Reading an antibody interface with a bacterial response regulator

How can one binder satisfy both a cluster of charged loops and the partly greasy face of neighboring helices? Burying a charge costs energy unless a partner replaces the lost water, while nonpolar surfaces call for a close fit. This site, on a DNA-binding response regulator from Sphingobacteriales bacterium UPWRP_1, presents both problems. All structures and effects here are predicted, and none comes from a binding measurement.

Target sequence: MTRDEITCFIADDHVLLCQSIGQVLEIKSNHLVRFTGYATTESDLIQYLKGNKPSVLLLDISIPGKTGLTLLTEIKAAYPNLKVIMLTMHNNQQYLNYCLSQGAKGYVLKNSGVETLIAAIKKVYYGETFIDPSLTQPKLTIAEQDKKDRLKNSYNLTSQEAEVLILIAQGKTNKEISRMLFRSEHTIKTHRRNLKAKLKVRSTADLVRLVVE

Starting antibody Fv: VH: DVQLQESGPSLVKPSQTLSLTCSVTGDSISSDSWSWIRKFPGNRLEYMGYVHYSGKTYYNPSLKSRISITRDTSKNQYYLDLNSVTTEDTATYYCANRLLDYWGQGTLVTVSA VL: DIVLTQSPATLSVTPGNSVSLSCRASQSLKGILHWYQQKSHESPRLLIKFVSLLMSGIPSRFSGSGSGTDFTLSINSVETEDFGMYFCQQSKNYPYTFGGGTKLEIK

Predicted starting complex, target first:
């Protein structure tokens, strides 16, 4: 038994996908992630959860019957501490936003590769929310992207901090940035505070001045 | 950029089988589940059923054993067969994905002697 | 089956005025309720997914609200292009079902 072994269970009707993902997750994570099994029906999933508590549940929206959308709400009501990552082909903002609002901690596209999924499992296990990078980010112009990259490099910002800084400079409110980046307003307030600290400024007006030049 | 297009006869005689084709472009039909919906005269909409991406089918109980939904992944098409039609099956038929994000244009099918 | 009851059946409005369309479900939908517009001789057009999430390309005068069993589609300052049928639809439980529709027409 090693410290920080992460158990993972998959609920998806696609048997070969579940088996393949499970094997590759263990190998590519150097056995940090242990695949504990899969369920192809809602009844098998519910039965598993009565007797088992995986670190992370991977849940497909397209599972037959109630769908993963309905199952998510029921599972989070019955098991509020269970960390759920949606693993799905549904590539749009409305599904993402709904799942996050119902307590999902991750949203990963099935076609994003195993490395993305391992990153999601790790981040979610440690209490973060993970959104597949291939889902919509606010579209920046070429000039805005170049400025983001320069500011990121000059001040050693994370990619999210640099994005928040550019949106602040555009006059976006915390609520608007929260919606555009799919983060809570609390998270945006934290990024704003961290930006002031990293850039050694006292106010939002000072942040804006740095972006302008 | 998923597009769906229905095709098939516009007139079917009572007691015959209504057969429609949905052609899907812009995505593989293997990556989603696909449905048939119909709209009756009088604006009532009915979800008829879907074929799951695993190949399993799920039908509205109101249609019982009259309905069959099949697919051909090599042609990127899926199909509706509705057996033993009556004039009450006169409707506009739509193809769509399972959760109704994308719809075809619809095709009116009249069941008449 | 989950029954969706839309009211009113017909709503007459002068362009420029605001309206609200009601959809009531026979059981809680947990927010899995969607709104469609259908004009004559067209397929349904998805306006709002999951109660309140406006689809891309839909004018901001459309909004949705509600929870549990009671849902509302609102149109602020109706335009002539908005006249037609409006349907709510649930995908919480199979079989998925639609409301009976509300016809929005010029007064």
């Amino acid at each position: 038994m090693t410290r920080d072994e992460i158990t993972c269970f998959i609920a998806d009707d696609h048997v070969l996908l579940c088996q393949s993902i499970g094997q590759v997750l263990e190998i590519k994570s150097n056995h940090l992630v242990r695949f504990t099994g899969y369920a192809t029906t809602e009844s098998d999933l519910i039965q598993y959860l009565k007797g088992n508590k995986p670190s992370v549940l991977l849940l497909d929206i397209s599972i037959p019957g109630k769908t993963g959308l309905t199952l998510l709400t029921e599972i989070k009501a019955a098991y509020p501490n269970l960390k759920v990552i949606m693993l799905t082909m549904h590539n749009n903002q409305q599904y993402l936003n709904y799942c996050l609002s119902q307590g999902a901690k991750g949203y990963v596209l099935k076609n994003s590769g195993v490395e993305t999924l391992i990153a999601a499992i790790k981040k979610v296990y440690y209490g973060e929310t993970f959104i597949d990078p291939s889902l919509t980010q606010p579209k920046l112009t070429i000039a805005e992207q170049d400025k983001k990259d320069r500011l990121k490099n000059s001040y050693n910002l994370t990619s999210q901090e640099a994005e928040v800084l550019i949106l602040i400079a555009q006059g976006k409110t915390n609520k608007e940035i929260s919606r555009m980046l799919f983060r809570s307003e609390h998270t945006i307030k934290t990024h704003r505070r961290n930006l002031k600290a990293k850039l050694k400024v006292r106010s939002t007006a000072d942040l804006v001045r740095l972006v302008v030049e | 950029d998923v597009q769906l297009q229905e095709s098939g006869p516009s007139l079917v005689k009572p007691s015959q089988t209504l057969s429609l084709t949905c052609s899907v472009t812009g995505d593989s039909i293997s990556s989603d589940s696909w449905s048939w919906i119909r709209k009756f005269p009088g604006n009532r909409l009915e979800y008829m059923g879907y074929v799951h991406y695993s190949g399993k089918t799920y039908y509205n109980p109101s249609l019982k054993s009259r309905i069959s939904i099949t697919r051909d992944t090599s042609k990127n098409q899926y199909y509706l067969d509705l057996n033993s039609v009556t004039t009450e099956d006169t409707a506009t038929y739509y193809c769509a994905n399972r959760l109704l994000d994308y719809w075809g244009q619809g095709t009116l099918v009249t069941v008449s002697a | 089956d989950i029954v969706l009851t839309q009211s009113p059946a017909t709503l007459s409005v002068t362009p420029g005025n605001s309206v609200s369309l009601s959809c009531r479900a026979s059981q809680s939908l947990k927010g899995i309720l969607h709104w469609y517009q259908q004009k004559s001789h067209e397929s349904p057009r998805l306006l709002i997914k999951f109660v309140s999430l406006l689809m891309s390309g839909i004018p901001s005068r459309f909004s949705g609200s509600g929870s549990g069993t009671d849902f509302t589609l609102s149109i602020n300052s109706v335009e002539t292009e908005d006249f037609g049928m409006y349907f709510c639809q649930q995908s919480k439980n199979y079989p998925y079902t639609f409301g009976g529709g509300t016809k929005l027409e010029i007064k």

Residues are numbered sequentially along each chain, without an antibody numbering scheme. At the start, the heavy chain meets the target's loops around Asp12, Asp13, Asp60 and Pro64, and reaches its Tyr95. The light chain covers the target's helical Leu69, Thr70, Gln94, Tyr95 and Tyr98. Each mutant is compared with the parent, the best design so far, and its substitutions are dropped unless it becomes the new parent.

Q: Could heavy-chain Tyr53 to Arg weaken the interaction with the target?

A: Yes, weaker binding is predicted. The tyrosine hydrogen-bonds to the target's Asp12, Asp60 and Lys110. Arginine forms salt bridges with Asp12, Asp13 and Asp60, but brings its positive charge near Lys110. The pose shifts: heavy-chain His52 and Lys56 lose their bonds to the target's Asp13, and heavy-chain Tyr58 leaves the target's Pro64. These costs may outweigh the new attractions.

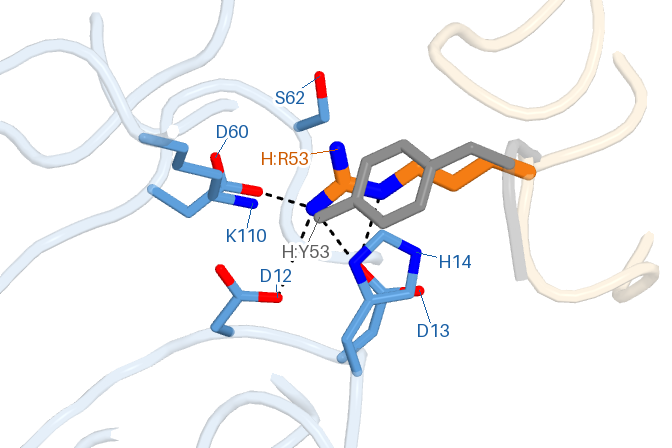
Heavy-chain Tyr53 to Arg near the target's Asp12, Asp13, Asp60 and Lys110, with the old side chain gray, the new one orange and target residues blue. The close-ups each come from a single predicted structure, whose polar contacts are dashed; a bond that most other predictions lack is treated as absent in the text.

Q: Would I regret ordering heavy-chain Tyr53 to Asn with heavy-chain Asp101 to Asn?

A: Probably; predicted binding is far worse, and no reliable pose emerges. Asparagine may be too short to reach the tyrosine's partners. It also removes the charge from heavy-chain Asp101, which hydrogen-bonds to the target's Tyr95. Either substitution could be responsible.

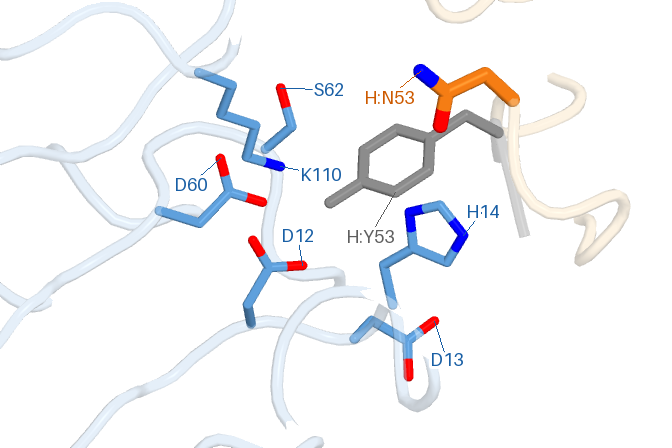
Heavy-chain Tyr53 to Asn, overlaid on the parent's pose, near the target's Asp12, Asp60 and Lys110.

Q: Is light-chain Ile32 to Asn expected to increase affinity?

A: No; a large decrease is expected, with no dependable placement of the antibody. Isoleucine nestles against the target's Leu69, Thr70 and Tyr98. A polar amide would plausibly give up water there without replacing that hydrophobic contact.

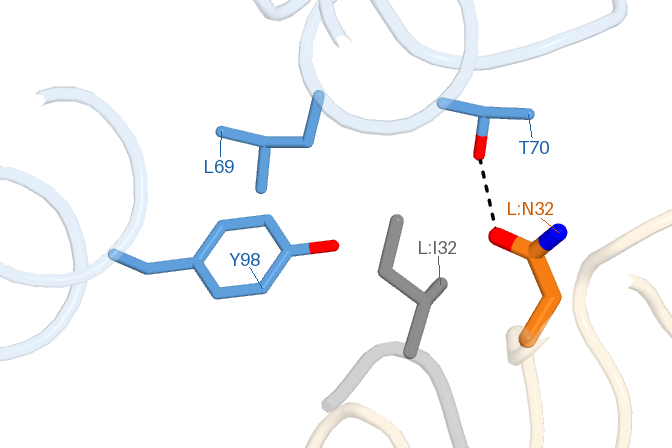
Light-chain Ile32 to Asn beside the target's Leu69, Thr70 and Tyr98.

Q: What does heavy-chain Lys56 to Arg, together with light-chain Leu53 to Phe, do to binding?

A: It strengthens predicted binding, and this mutant becomes the parent. Arginine keeps the salt bridge to the target's Asp13. Where leucine touches only the target's Gln94, the broader phenylalanine also reaches Asn97 and Tyr98. The added packing may help, but neither substitution is tested alone.

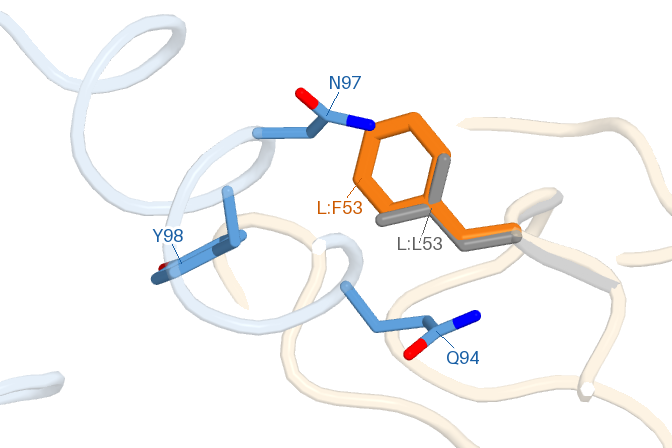
Light-chain Leu53 to Phe, with the old binder overlaid on the new pose, beside the target's Gln94, Asn97 and Tyr98.

Q: Can you tell me whether light-chain Gly31 to Asp improves or worsens binding?

A: It worsens predicted binding greatly, leaving the pose uncertain. This CDR-L1 glycine only grazes the target's Tyr98, so direct contacts explain little. The loop may need glycine's small size or backbone freedom.

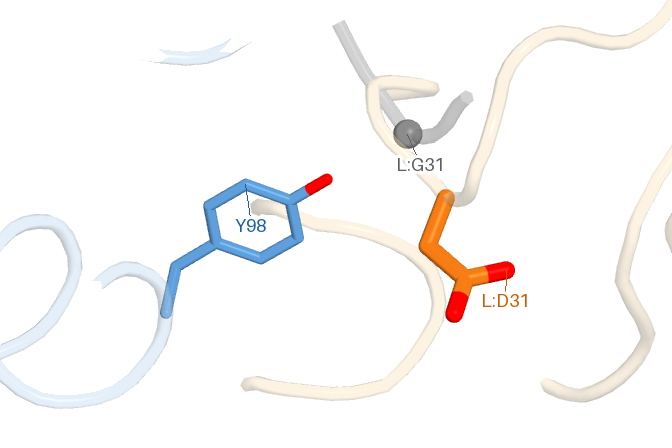
Light-chain Gly31 to Asp near the target's Tyr98.

Q: Could heavy-chain Tyr58 to Phe with light-chain Gly31 to Leu weaken the interaction?

A: Yes, the model points to weaker binding. Phenylalanine preserves the contact with the target's Pro64. Leucine now leans on the target's Tyr98, but light-chain Lys30 loses its backbone hydrogen bond to that residue. This fits a loop that prefers glycine, although the missing tyrosine hydroxyl could also matter.

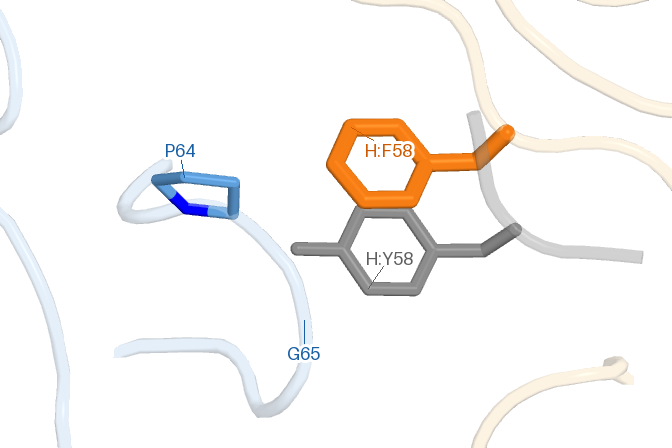
Heavy-chain Tyr58 to Phe beside the target's Pro64 and Gly65.

Q: Is heavy-chain Arg56 to His something I'd regret ordering?

A: Probably; modelled binding falls sharply. Arginine pairs with the target's Asp13, whereas histidine makes no lasting contact. Shorter and mostly uncharged at neutral pH, it seems unable to do what both lysine and arginine do here.

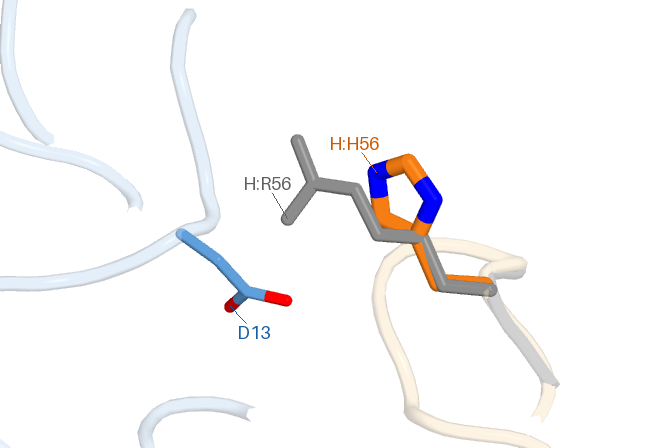
Heavy-chain Arg56 to His, with the old binder overlaid on the new pose, near the target's Asp13.

Q: Is light-chain Ser91 to Arg expected to raise affinity?

A: No; a steep drop is expected, and the complex has no convincing pose. This CDR-L3 serine merely brushes the target's Thr70, so lost contact is a poor explanation. A long, charged side chain may crowd the antibody's own loops.

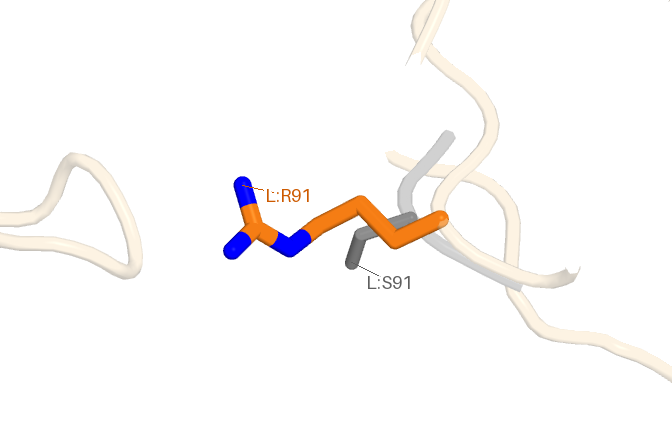
Light-chain Ser91 to Arg, with no target residue close enough to be drawn.

Q: What happens to binding with heavy-chain Tyr50 to Arg and light-chain Leu54 to Gly?

A: Predicted binding becomes much weaker, without a trustworthy pose. In the parent, the tyrosine hydrogen-bonds to the backbone of the target's Gly65, and the leucine's backbone bonds to the target's Gln94. Arginine might disrupt the first contact, or glycine might loosen the loop presenting the second. The effects cannot be separated.

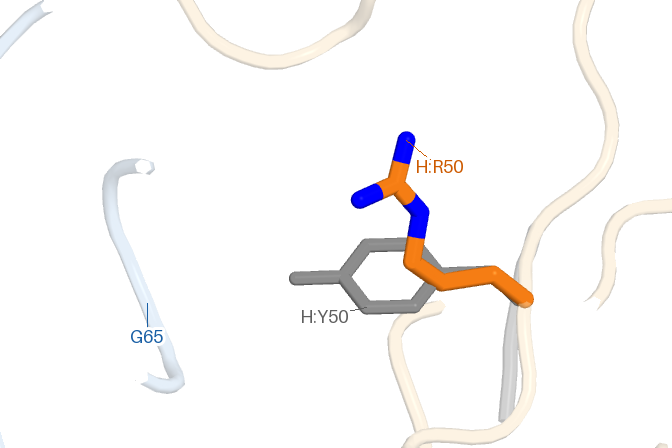
Heavy-chain Tyr50 to Arg, overlaid on the parent's pose, near the target's Gly65.

Q: Does light-chain Ile32 to Phe improve or worsen binding?

A: It worsens it considerably in the prediction, and no firm pose is found. Phenylalanine is hydrophobic, but its ring may not fit among the target's Leu69, Thr70 and Tyr98. Together with the asparagine result, this suggests that both shape and nonpolar character matter.

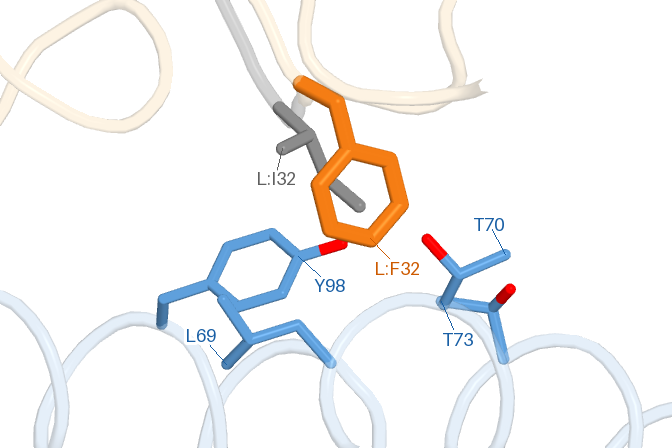
Light-chain Ile32 to Phe, overlaid on the parent's pose, beside the target's Leu69, Thr70, Thr73 and Tyr98.

Q: Could light-chain Lys92 to Tyr weaken the interaction?

A: Unlikely; it is predicted to strengthen it, and this mutant becomes the parent. Both residues rest against the target's Thr70 and hydrogen-bond to it through their backbone. The unchanged contacts do not explain the gain, though a rigid ring might cover the helix better than a flexible lysine.

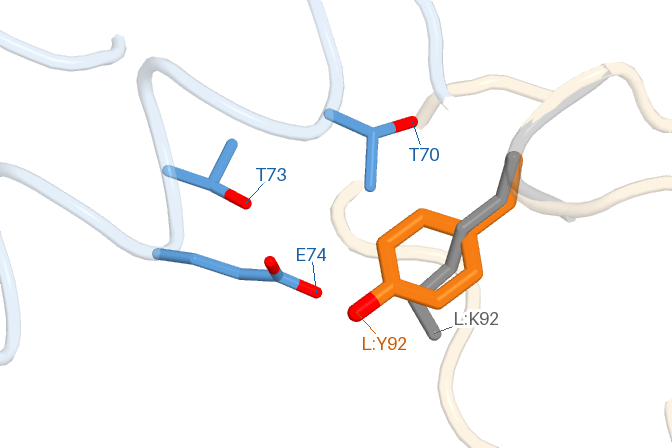
Light-chain Lys92 to Tyr, with the old binder overlaid on the new pose, near the target's Thr70, Thr73 and Glu74.

Q: Would I regret ordering heavy-chain Tyr58 to Asn with heavy-chain Asp101 to His?

A: Probably; computed binding is much poorer. Asparagine gives up the tyrosine's contact with the target's Pro64 and only skims Gly65. Histidine keeps aspartate's hydrogen bond and packing with the target's Tyr95. The lost ring is the more visible suspect, but the lost negative charge may contribute.

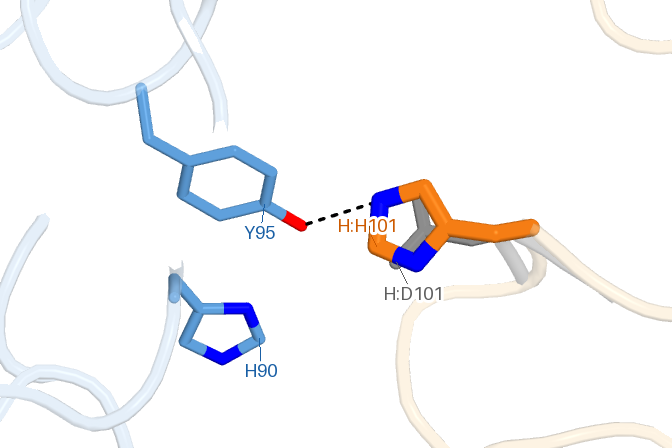
Heavy-chain Asp101 to His, with the old binder overlaid on the new pose, near the target's His90 and Tyr95.

Q: Is light-chain Lys30 to Arg with light-chain Phe53 to Leu expected to increase affinity?

A: No; little change is expected, and the parent stays. Like lysine, arginine touches the target's Thr73 and bonds through its backbone to the target's Tyr98. Leucine retains the target's Gln94 but gives up Asn97 and Tyr98. Either the ring's extra packing matters little, or the arginine compensates.

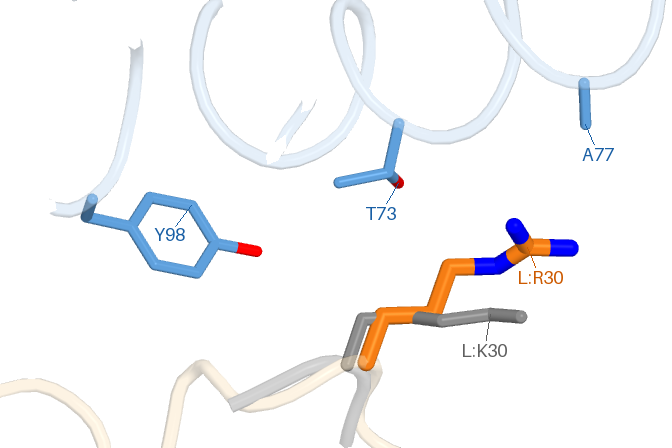
Light-chain Lys30 to Arg near the target's Thr73, Ala77 and Tyr98.

Q: What does heavy-chain Tyr53 to Arg do to binding in the current parent?

A: It strengthens predicted binding, and this mutant becomes the parent. Arginine again forms salt bridges with the target's Asp12, Asp13 and Asp60, still close to Lys110. Heavy-chain Tyr50, His52 and Ser54 lose hydrogen bonds, while heavy-chain His52 gains contact with the target's Ile63.

Two differences may explain the reversal. In this parent, the tyrosine has no hydrogen bond to the target's Lys110 to lose. Also, heavy-chain Tyr58 now stays on the target's Pro64 and adds a hydrogen bond to the backbone of Gly65. A substitution's effect can depend on the rest of the antibody.

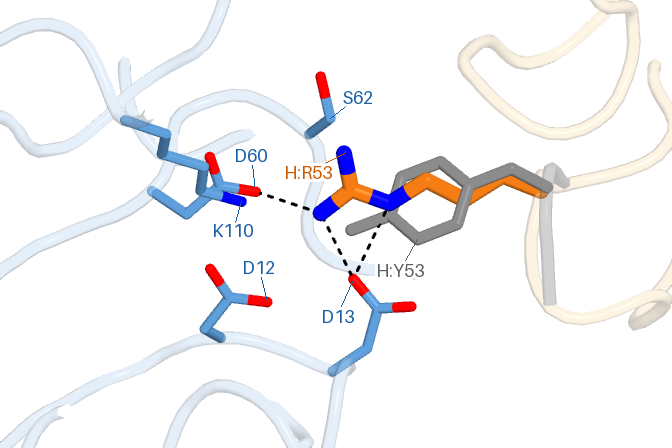
Heavy-chain Tyr53 to Arg, with the old binder overlaid on the new pose, near the target's Asp12, Asp13, Asp60 and Lys110.

Q: Can you tell me whether heavy-chain Asp101 to Phe helps or hurts binding?

A: It hurts predicted binding badly. Aspartate's hydrogen bond and packing with the target's Tyr95 disappear, and phenylalanine scarcely reaches the target's Asn92. Light-chain Lys49 also loses contact with Tyr95. A bulky nonpolar ring seems ill suited here, and since the mutants containing asparagine or histidine also fare poorly, aspartate's charge may matter too.

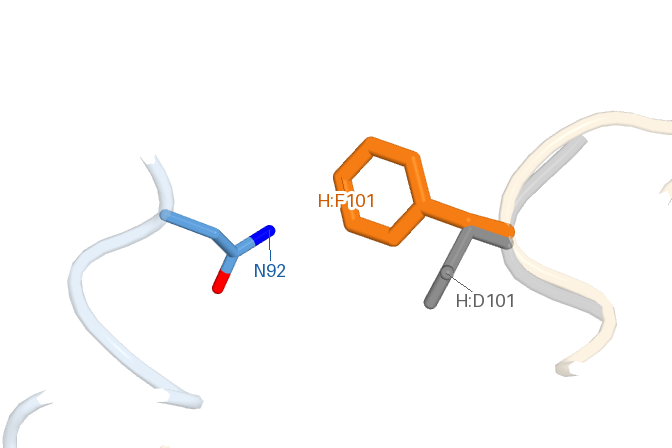
Heavy-chain Asp101 to Phe, with the old binder overlaid on the new pose, near the target's Asn92.

The best design carries heavy-chain Tyr53 to Arg and Lys56 to Arg, plus light-chain Leu53 to Phe and Lys92 to Tyr. It is predicted to bind far better than the starting antibody, with a confidently modelled interface.

Final sequence: VH: DVQLQESGPSLVKPSQTLSLTCSVTGDSISSDSWSWIRKFPGNRLEYMGYVHRSGRTYYNPSLKSRISITRDTSKNQYYLDLNSVTTEDTATYYCANRLLDYWGQGTLVTVSA VL: DIVLTQSPATLSVTPGNSVSLSCRASQSLKGILHWYQQKSHESPRLLIKFVSFLMSGIPSRFSGSGSGTDFTLSINSVETEDFGMYFCQQSYNYPYTFGGGTKLEIK

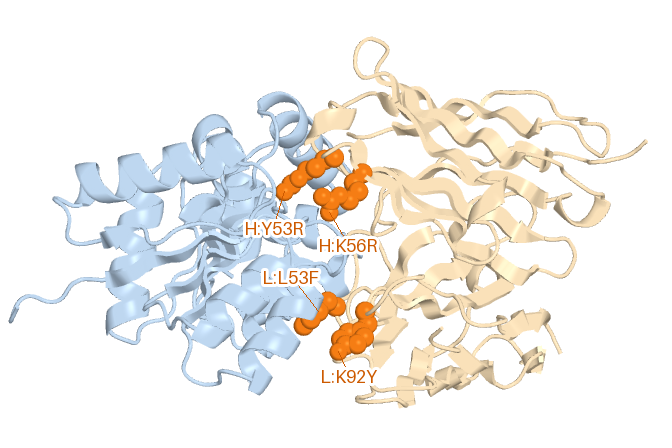
The final complex, with the target pale blue, the binder pale orange and side chains that differ from the start as orange spheres.

What does this target want? At its acidic cluster of Asp12, Asp13 and Asp60, the predictions favor long, positive side chains. Heavy-chain Arg53 serves there, apparently provided that neighboring contacts accommodate it. Arginine is also favored over histidine at heavy-chain position 56, although it is not among the final pose's main contacts. Along the target's Ser62 to Gly65 loop, heavy-chain His52 and Tyr58 supply ring packing and, with heavy-chain Arg98, hydrogen bonds to the target's backbone.

On the helices, the predictions favor compact, hydrophobic light-chain Ile32 against the target's Leu69, Thr70 and Tyr98, and light-chain Tyr92 over Thr70. Heavy-chain Asp101 is the preferred partner for the target's Tyr95, with heavy-chain Leu99 and light-chain Phe50 packing alongside. The case for phenylalanine over leucine at light-chain position 53 is less certain.

The predictions argue against a polar or oversized residue at light-chain position 32, a nonpolar ring at heavy-chain position 101, and replacing light-chain Gly31 or Ser91 with larger, charged residues, even though these two small residues hardly touch the target.